The target is an MPN domain-containing protein from Euryarchaeota, possibly one domain of it: MFTSSLVFSRMAVHGISRDLLAMLFELGREHHPNEFVAVLRERDGIIRDLDLVPGTIVREESASFRIDMLPLDIHQAGSAHSHPNGVLSPSSADLRFFPTVGRYHIIVGYPYRERDWRCYRADGSPTHLEVVE

The starting design is an 86-residue minibinder: MFEKLEKMLEELEEIVENSKNPLEDFENALAKFLIKLWDILDRIETEEELEEWEKIRKRKREIKKAFTKKHGIDPFAGFIDPDDNQ

Structure prediction before any mutation:
Amino acid sequence: MFTSSLVFSRMAVHGISRDLLAMLFELGREHHPNEFVAVLRERDGIIRDLDLVPGTIVREESASFRIDMLPLDIHQAGSAHSHPNGVLSPSSADLRFFPTVGRYHIIVGYPYRERDWRCYRADGSPTHLEVVE
Amino acid sequence: MFEKLEKMLEELEEIVENSKNPLEDFENALAKFLIKLWDILDRIETEEELEEWEKIRKRKREIKKAFTKKHGIDPFAGFIDPDDNQ
Repeated sequence: MFTSSLVFSRMAVHGISRDLLAMLFELGREHHPNEFVAVLRERDGIIRDLDLVPGTIVREESASFRIDMLPLDIHQAGSAHSHPNGVLSPSSADLRFFPTVGRYHIIVGYPYRERDWRCYRADGSPTHLEVVE
Repeated sequence: MFEKLEKMLEELEEIVENSKNPLEDFENALAKFLIKLWDILDRIETEEELEEWEKIRKRKREIKKAFTKKHGIDPFAGFIDPDDNQ
């Protein structure tokens, strides 16, 4: 069976693209005061792409999560969502959600500026991603 | 590297069949399993390891379906589980 890959090569996730992070802030602003939810994808250890969750039901106090048709693959890195209240720590609902999607979870918060984000592992522990080009 | 995940799958199967509080027990155990499953993904270096990781994910989906069939409720209802789609 031919694949596009001749040698199995895989890098642990360690960074996020500056363009993707900027897109997350823009999505937060565009959806405000409603939350958005996205699934994150990595390439070569860098989170570079997202799929916005279609049909998301948004509530002012908490995110409503509904994903109808998301691809399953090893490049799914986790999730991103917004907090219109500006709190960058995960809620108890977020902590129940994180393990079901992946291993890296970004919260962006109002006012959605360069410092208004945090990254978490699936267990809710804070983690760091290098911002790369 | 997969022995703990396999033991956790056995625990999930036991909860499906025998727990007195199946939804709470299954959700708690499934969350711990998923955290470990994702942590191992960063350590996979070979196609054989990836295949085994995918087999374990598939077996988890089967156990979750068995839970829903037996108990009539979806664990983590209203939350995203990408393993359940397509």

The binder's second helix lies across target Pro99 through Arg103, with acidic side chains reaching target Arg96, Arg103 and Arg121. Its third helix meets target Phe8 and Ile74, and its tail loop rests on target Phe97 and Thr100. All structures and binding effects here are computed, not measured.

## Step 1: Ile80→Ser

Ile80, in the binder's tail, makes a backbone hydrogen bond to target Thr100. On a quick pass, serine seems to help predicted binding, and it enters the working design.

The binder shifts, bringing Ser80 against target Arg59, while binder Asp42 gains a hydrogen bond to target Tyr104. The benefit may come from this broader resettling.

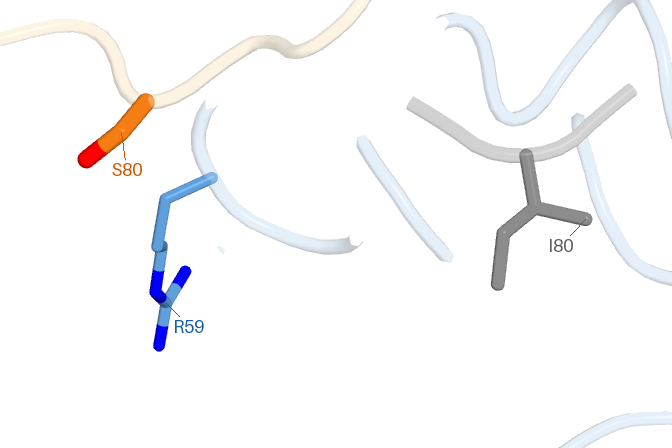
Ile80→Ser near target Arg59, with the old binder overlaid on the new pose, the old side chain gray, the new one orange and the target blue. Each close-up shows one of several predicted models, with close polar atoms joined by dashes; some don't hold up in repeat predictions, and the text doesn't count them.

## Step 2: Trp38→Gln

Trp38, on the binder's second helix, lies against target Pro99, Gly102 and Arg103 and hydrogen-bonds to the Pro99 backbone. My reading of the prediction is that glutamine greatly weakens binding.

No reliable pose emerges. Glutamine can also donate a hydrogen bond, so the missing ingredient is probably the broad ring. Trp38 stays.

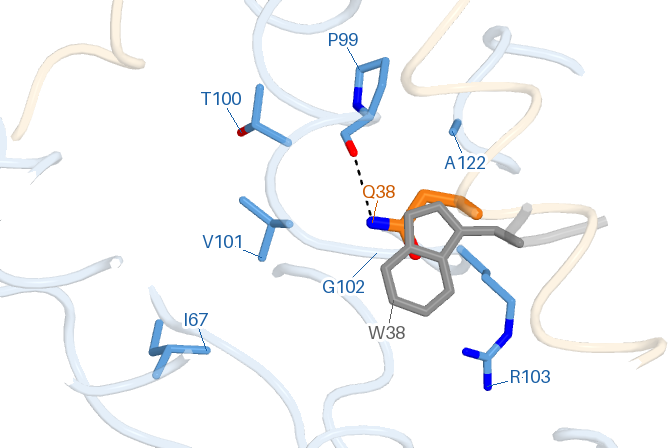
Trp38→Gln beside target Pro99, Gly102 and Arg103.

## Step 3: Lys64→Leu

Lys64, on the binder's third helix, forms a salt bridge with target Asp68. The predicted effect of leucine on binding is strongly unfavorable.

Leu64 only grazes that aspartate, and in the shifted pose binder Asp42 loses its hydrogen bond to target Tyr104. Removing the charge pair plausibly unsettles the fit.

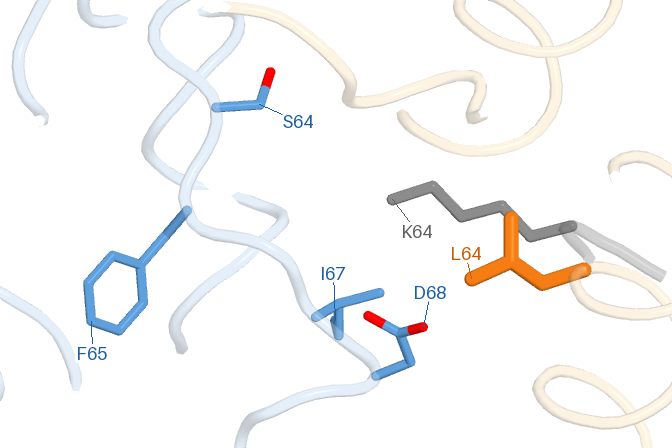
Lys64→Leu near target Ile67 and Asp68.

## Step 4: Asp42→Gly + Glu54→Val + Asp84→Thr

Binder Asp42, on the second helix, pairs with target Arg103 and Arg121 and hydrogen-bonds to Tyr104. Binder Glu54 brushes target Ile74, while the tail's Asp84 has no steady partner. With these substitutions, the binder is expected to fall far behind the working design.

Its placement becomes uncertain. Losing Asp42's network to a helix-loosening glycine is the likeliest cause, though the three changes cannot be separated.

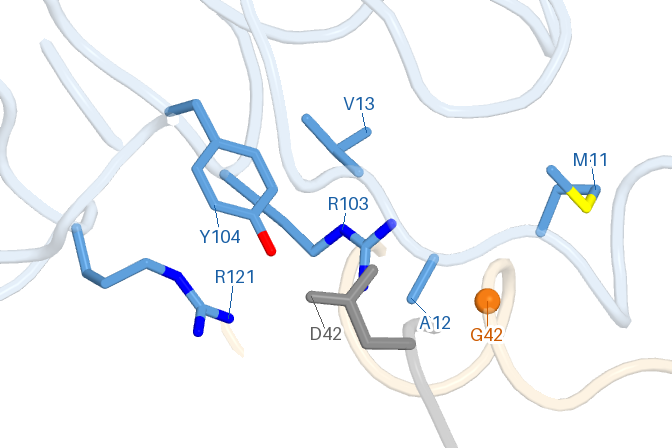
Asp42→Gly with target Arg103, Tyr104 and Arg121.

## Step 5: Asp42→Tyr + Glu45→Thr + Glu47→Tyr

Asp42 changes alongside binder Glu45, a loop residue grazing target Phe8, and Glu47, which has no lasting contact. At first look, the trio seems to hurt predicted binding.

Tyr42 rests on target Arg10, Val13 and Arg103, and the other two new residues engage target Phe8. These gains apparently cannot replace the aspartate's salt bridges.

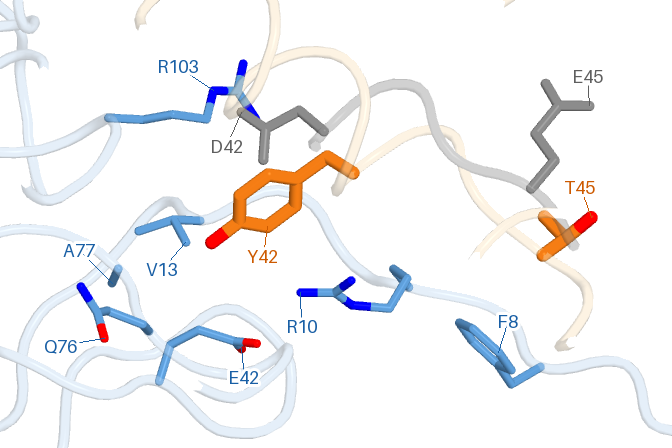
Asp42→Tyr + Glu45→Thr near target Phe8, Arg10, Val13 and Arg103.

## Step 6: Leu41→Met + Arg61→Lys + Asp81→Ala

Binder Leu41, on the second helix, touches target Met11 and Arg103. Binder Arg61 skims target Asp68, and the tail's Asp81 has no regular partner. My guess from the model is that binding is essentially unchanged, so the working design stands.

Met41 adds target Ile74, Lys61 reaches target Met69 and Leu70, and Ala81 meets target Val37. Extra contacts evidently need not make a better design.

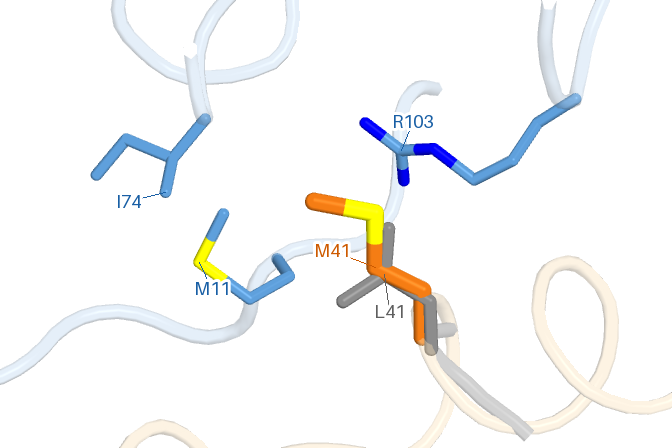
Leu41→Met among target Met11, Ile74 and Arg103.

## Step 7: Leu34→Phe + Leu41→Gln + Phe76→Leu

Binder Leu34 and Phe76 share target Thr100, with Leu34 also on target Pro99, while Leu41 sits against target Met11 and Arg103. The computed effect on binding is heavily unfavorable.

Gln41 hydrogen-bonds to the backbone of target Ile74 and Gln76, but the pose moves and binder Ile35 loses target Pro99, Ala122 and Asp123. That lost packing may outweigh the new bonds.

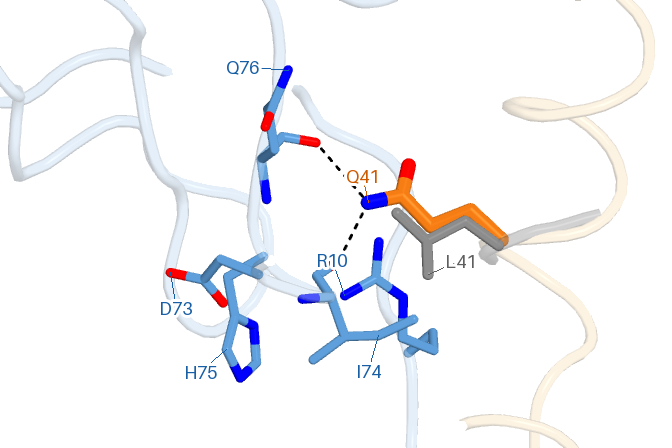
Leu41→Gln near target Ile74 and Gln76, with the old binder overlaid on the new pose.

## Step 8: Leu41→Phe + Arg57→Lys + Lys64→Val

Leu41 now changes with binder Arg57, which grazes target Ile67, and Lys64, the partner of target Asp68. As long as this set is included, the binder is predicted to underperform the working design badly.

Phe41 finds target Arg10 and Ile74, but the salt bridges to target Asp68 and Arg121 disappear. The echo of step 3 makes losing Lys64 a reasonable suspect.

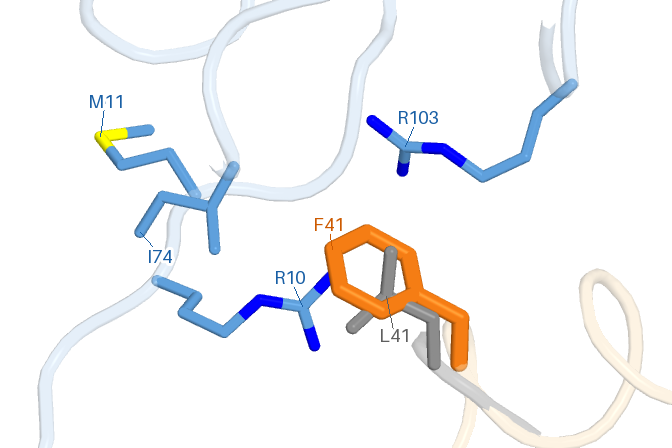
Leu41→Phe with target Arg10, Met11, Ile74 and Arg103.

## Step 9: Phe76→Ile

Phe76, in the binder's tail, leans on target Thr100. A quick look at the prediction suggests that isoleucine hurts binding.

Ile76 touches the same threonine, so the contacts do not explain the drop. A flat ring may simply cover this surface better.

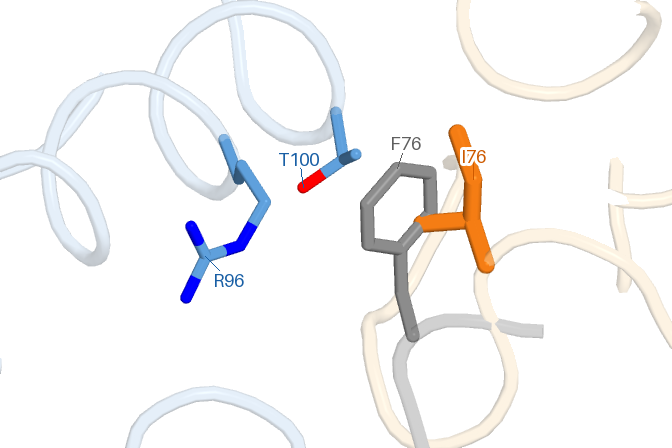
Phe76→Ile beside target Arg96 and Thr100.

## Step 10: Gly78→Leu

Gly78, also in the tail, lightly touches target Val58, Glu60 and Glu61. Going by the model, I expect leucine to weaken binding.

The pose shifts, and Leu78 only skims target Ser64 and Phe65. Perhaps the loop needs glycine's flexibility or small size.

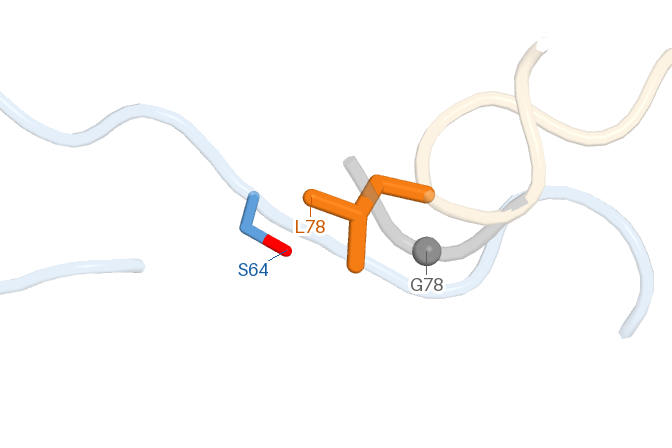
Gly78→Leu near target Ser64, with the old binder overlaid on the new pose.

## Step 11: Ile35→Lys

Ile35, on the binder's second helix, nestles against target Pro99, Ala122 and Asp123. Lysine's effect on predicted binding comes out as severely unfavorable.

No dependable pose is found. Despite the nearby aspartate, this spot seems to want compact nonpolar packing, and burying a charge would be costly.

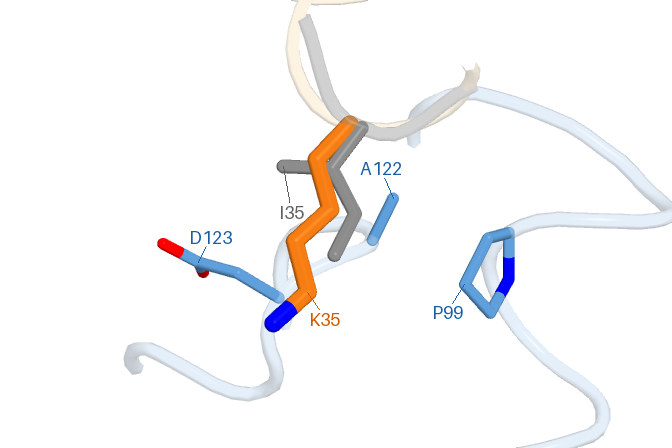
Ile35→Lys overlaid on the earlier pose, with target Pro99, Ala122 and Asp123.

## Step 12: Arg61→Asn

Arg61, on the binder's third helix, only just reaches target Asp68. With asparagine there, predicted binding tracks the working design closely, and the substitution is not kept.

Asn61 has no steady partner, and binder Leu34 slips off target Thr100. Together with step 6, this suggests that position 61 is tolerant.

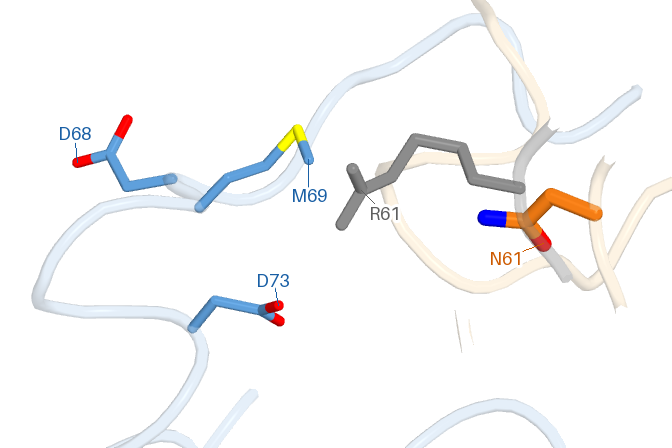
Arg61→Asn near target Asp68, Met69 and Asp73.

## Step 13: Ala31→Leu + Glu54→Leu + Asp74→Leu

Binder Ala31, on the second helix, grazes target Pro99. Binder Glu54 brushes target Ile74, and the tail's Asp74 has no stable contact. On a first pass, the trio seems to help predicted binding, and all three join the working design.

Leu31 fits against target Arg96 and Pro99, while the other leucines gain no contacts. Filling the space at 31 is an appealing explanation, but no variant isolates it.

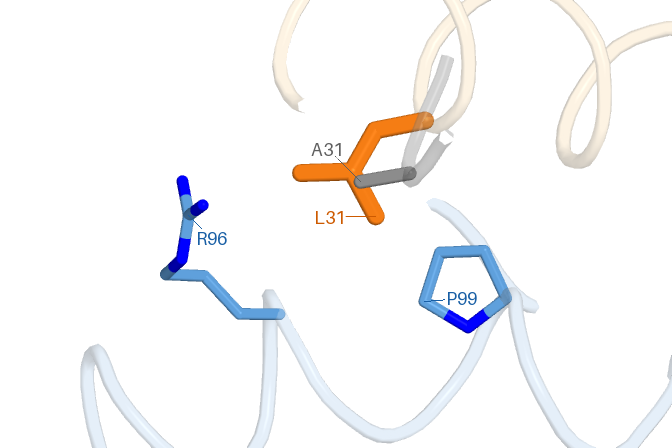
Ala31→Leu with target Arg96 and Pro99.

## Step 14: Thr68→Ser + Ile73→Pro + Pro75→Glu

These binder residues, in the third helix and the following loop, make no consistent target contact. My reading is that the substitutions weaken modelled binding.

The replacements find no partners either, yet the pose shifts and packing on target Met11 and Tyr104 is lost. Moving a proline may reshape the loop.

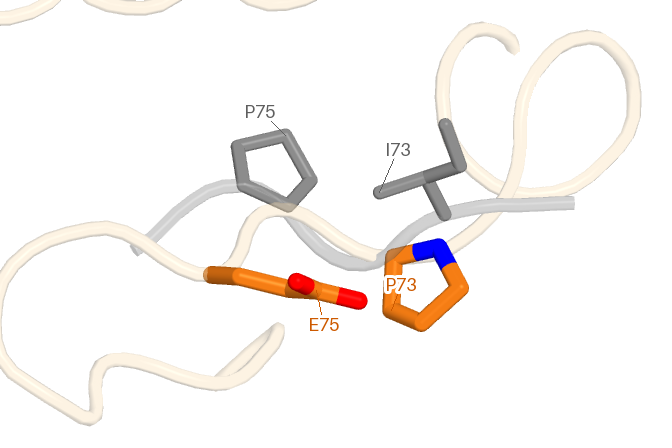
Ile73→Pro + Pro75→Glu, with the old binder overlaid on the new pose and no target residue close enough to draw.

## Step 15: Leu34→Met + Ile44→Ala + Asn85→Gln

Binder Leu34 touches target Pro99, the loop's Ile44 rests on target Met11, and the tail's Asn85 skims target Ile67. The predicted effect on binding is unfavorable.

Met34 keeps the proline and Gln85 remains peripheral, but Ala44 gives up target Met11. Trimming that side chain is a plausible cost.

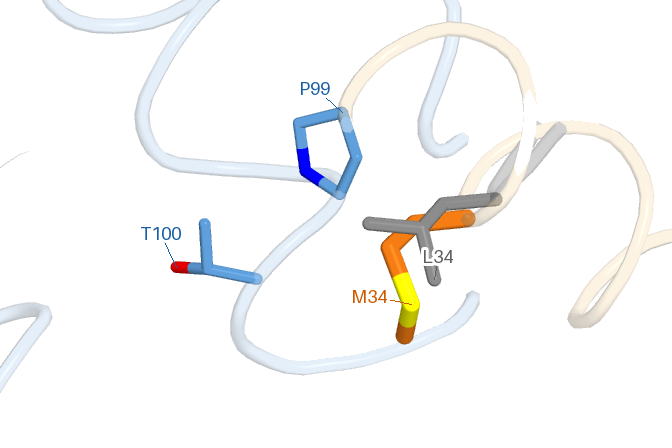
Leu34→Met beside target Pro99 and Thr100.

## Step 16: Leu31→Val + Leu54→Gly + Phe79→Leu

Binder Leu31 contacts target Arg96 and Pro99, Leu54 brushes target Ile74, and Phe79 lies on target Phe97. As long as these changes are present, the binder is expected to trail the working design.

Val31 scarcely reaches the proline, Gly54 has no steady contact, and Leu79 keeps its partner. Shorter reach, a looser helix or the lost ring could each contribute.

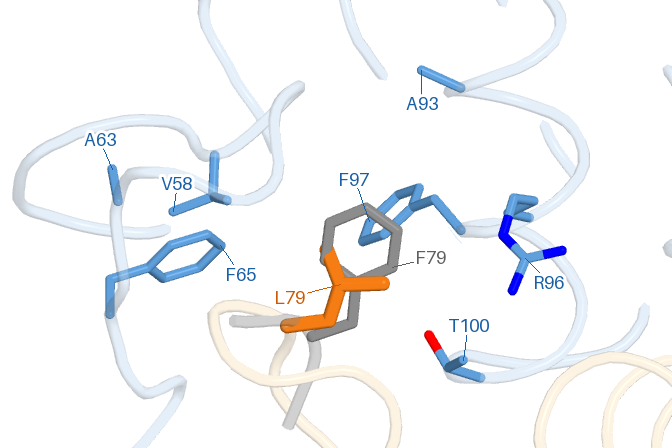
Phe79→Leu near target Phe65, Arg96 and Phe97.

## Step 17: Leu31→Glu + Leu41→Phe + Ile44→Val

Binder Leu31 again starts on target Arg96 and Pro99. Binder Leu41 and Ile44 share target Met11, with Leu41 also on target Arg103. At a glance, the set seems to hurt predicted binding.

Glu31 forms a salt bridge with target Arg96 but leaves Pro99, Phe41 adds target Ile74, and Val44 loses target Met11. The gains apparently do not repay the lost packing.

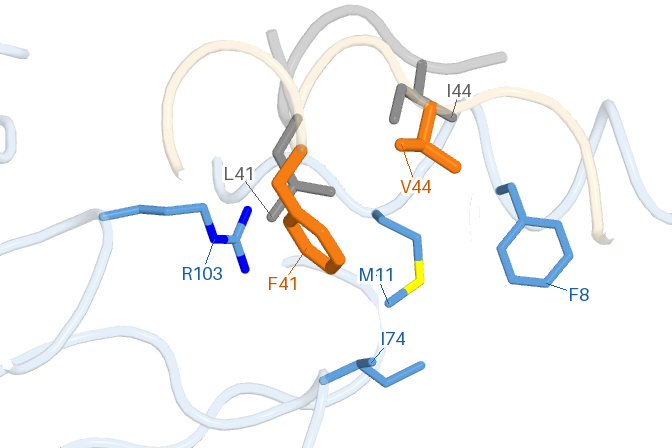
Leu41→Phe + Ile44→Val with target Phe8, Met11, Ile74 and Arg103.

## What this target wants

The best design carries Ala31→Leu + Glu54→Leu + Asp74→Leu + Ile80→Ser and is predicted to be far better than the start, with a confidently modelled interface: MFEKLEKMLEELEEIVENSKNPLEDFENALLKFLIKLWDILDRIETEEELEEWLKIRKRKREIKKAFTKKHGILPFAGFSDPDDNQ

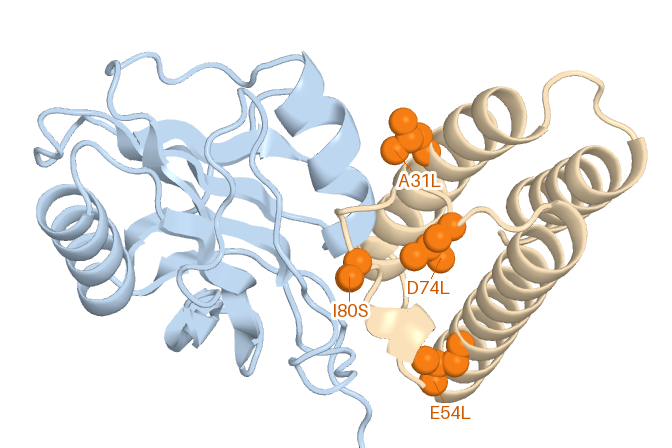
The final complex, with the target pale blue, the binder pale orange and side chains that differ from the start as orange spheres.

The predictions favor a helix that surrounds target Pro99 with nonpolar side chains: binder Leu31, Leu34, Ile35 and Trp38. Single substitutions make the strongest case for the last two. Further along, they favor an acid at binder position 42, facing target Arg103, Tyr104 and Arg121, with binder Leu41 and Ile44 covering target Met11. Binder Glu27 and Glu45 add salt bridges to target Arg96 and Arg10, respectively.

In the binder's tail, the preference is for an aromatic ring at 76, glycine at 78 and serine at 80, with Phe79 against target Phe97. Binder Lys64 also looks worth keeping, although its salt bridge is not among the final contacts.

The predictions argue against a charge at binder position 35, losing the ring at 38 or the acid at 42, and a nonpolar residue at 64. They also disfavor gaining new contacts at the expense of the packing around target Pro99.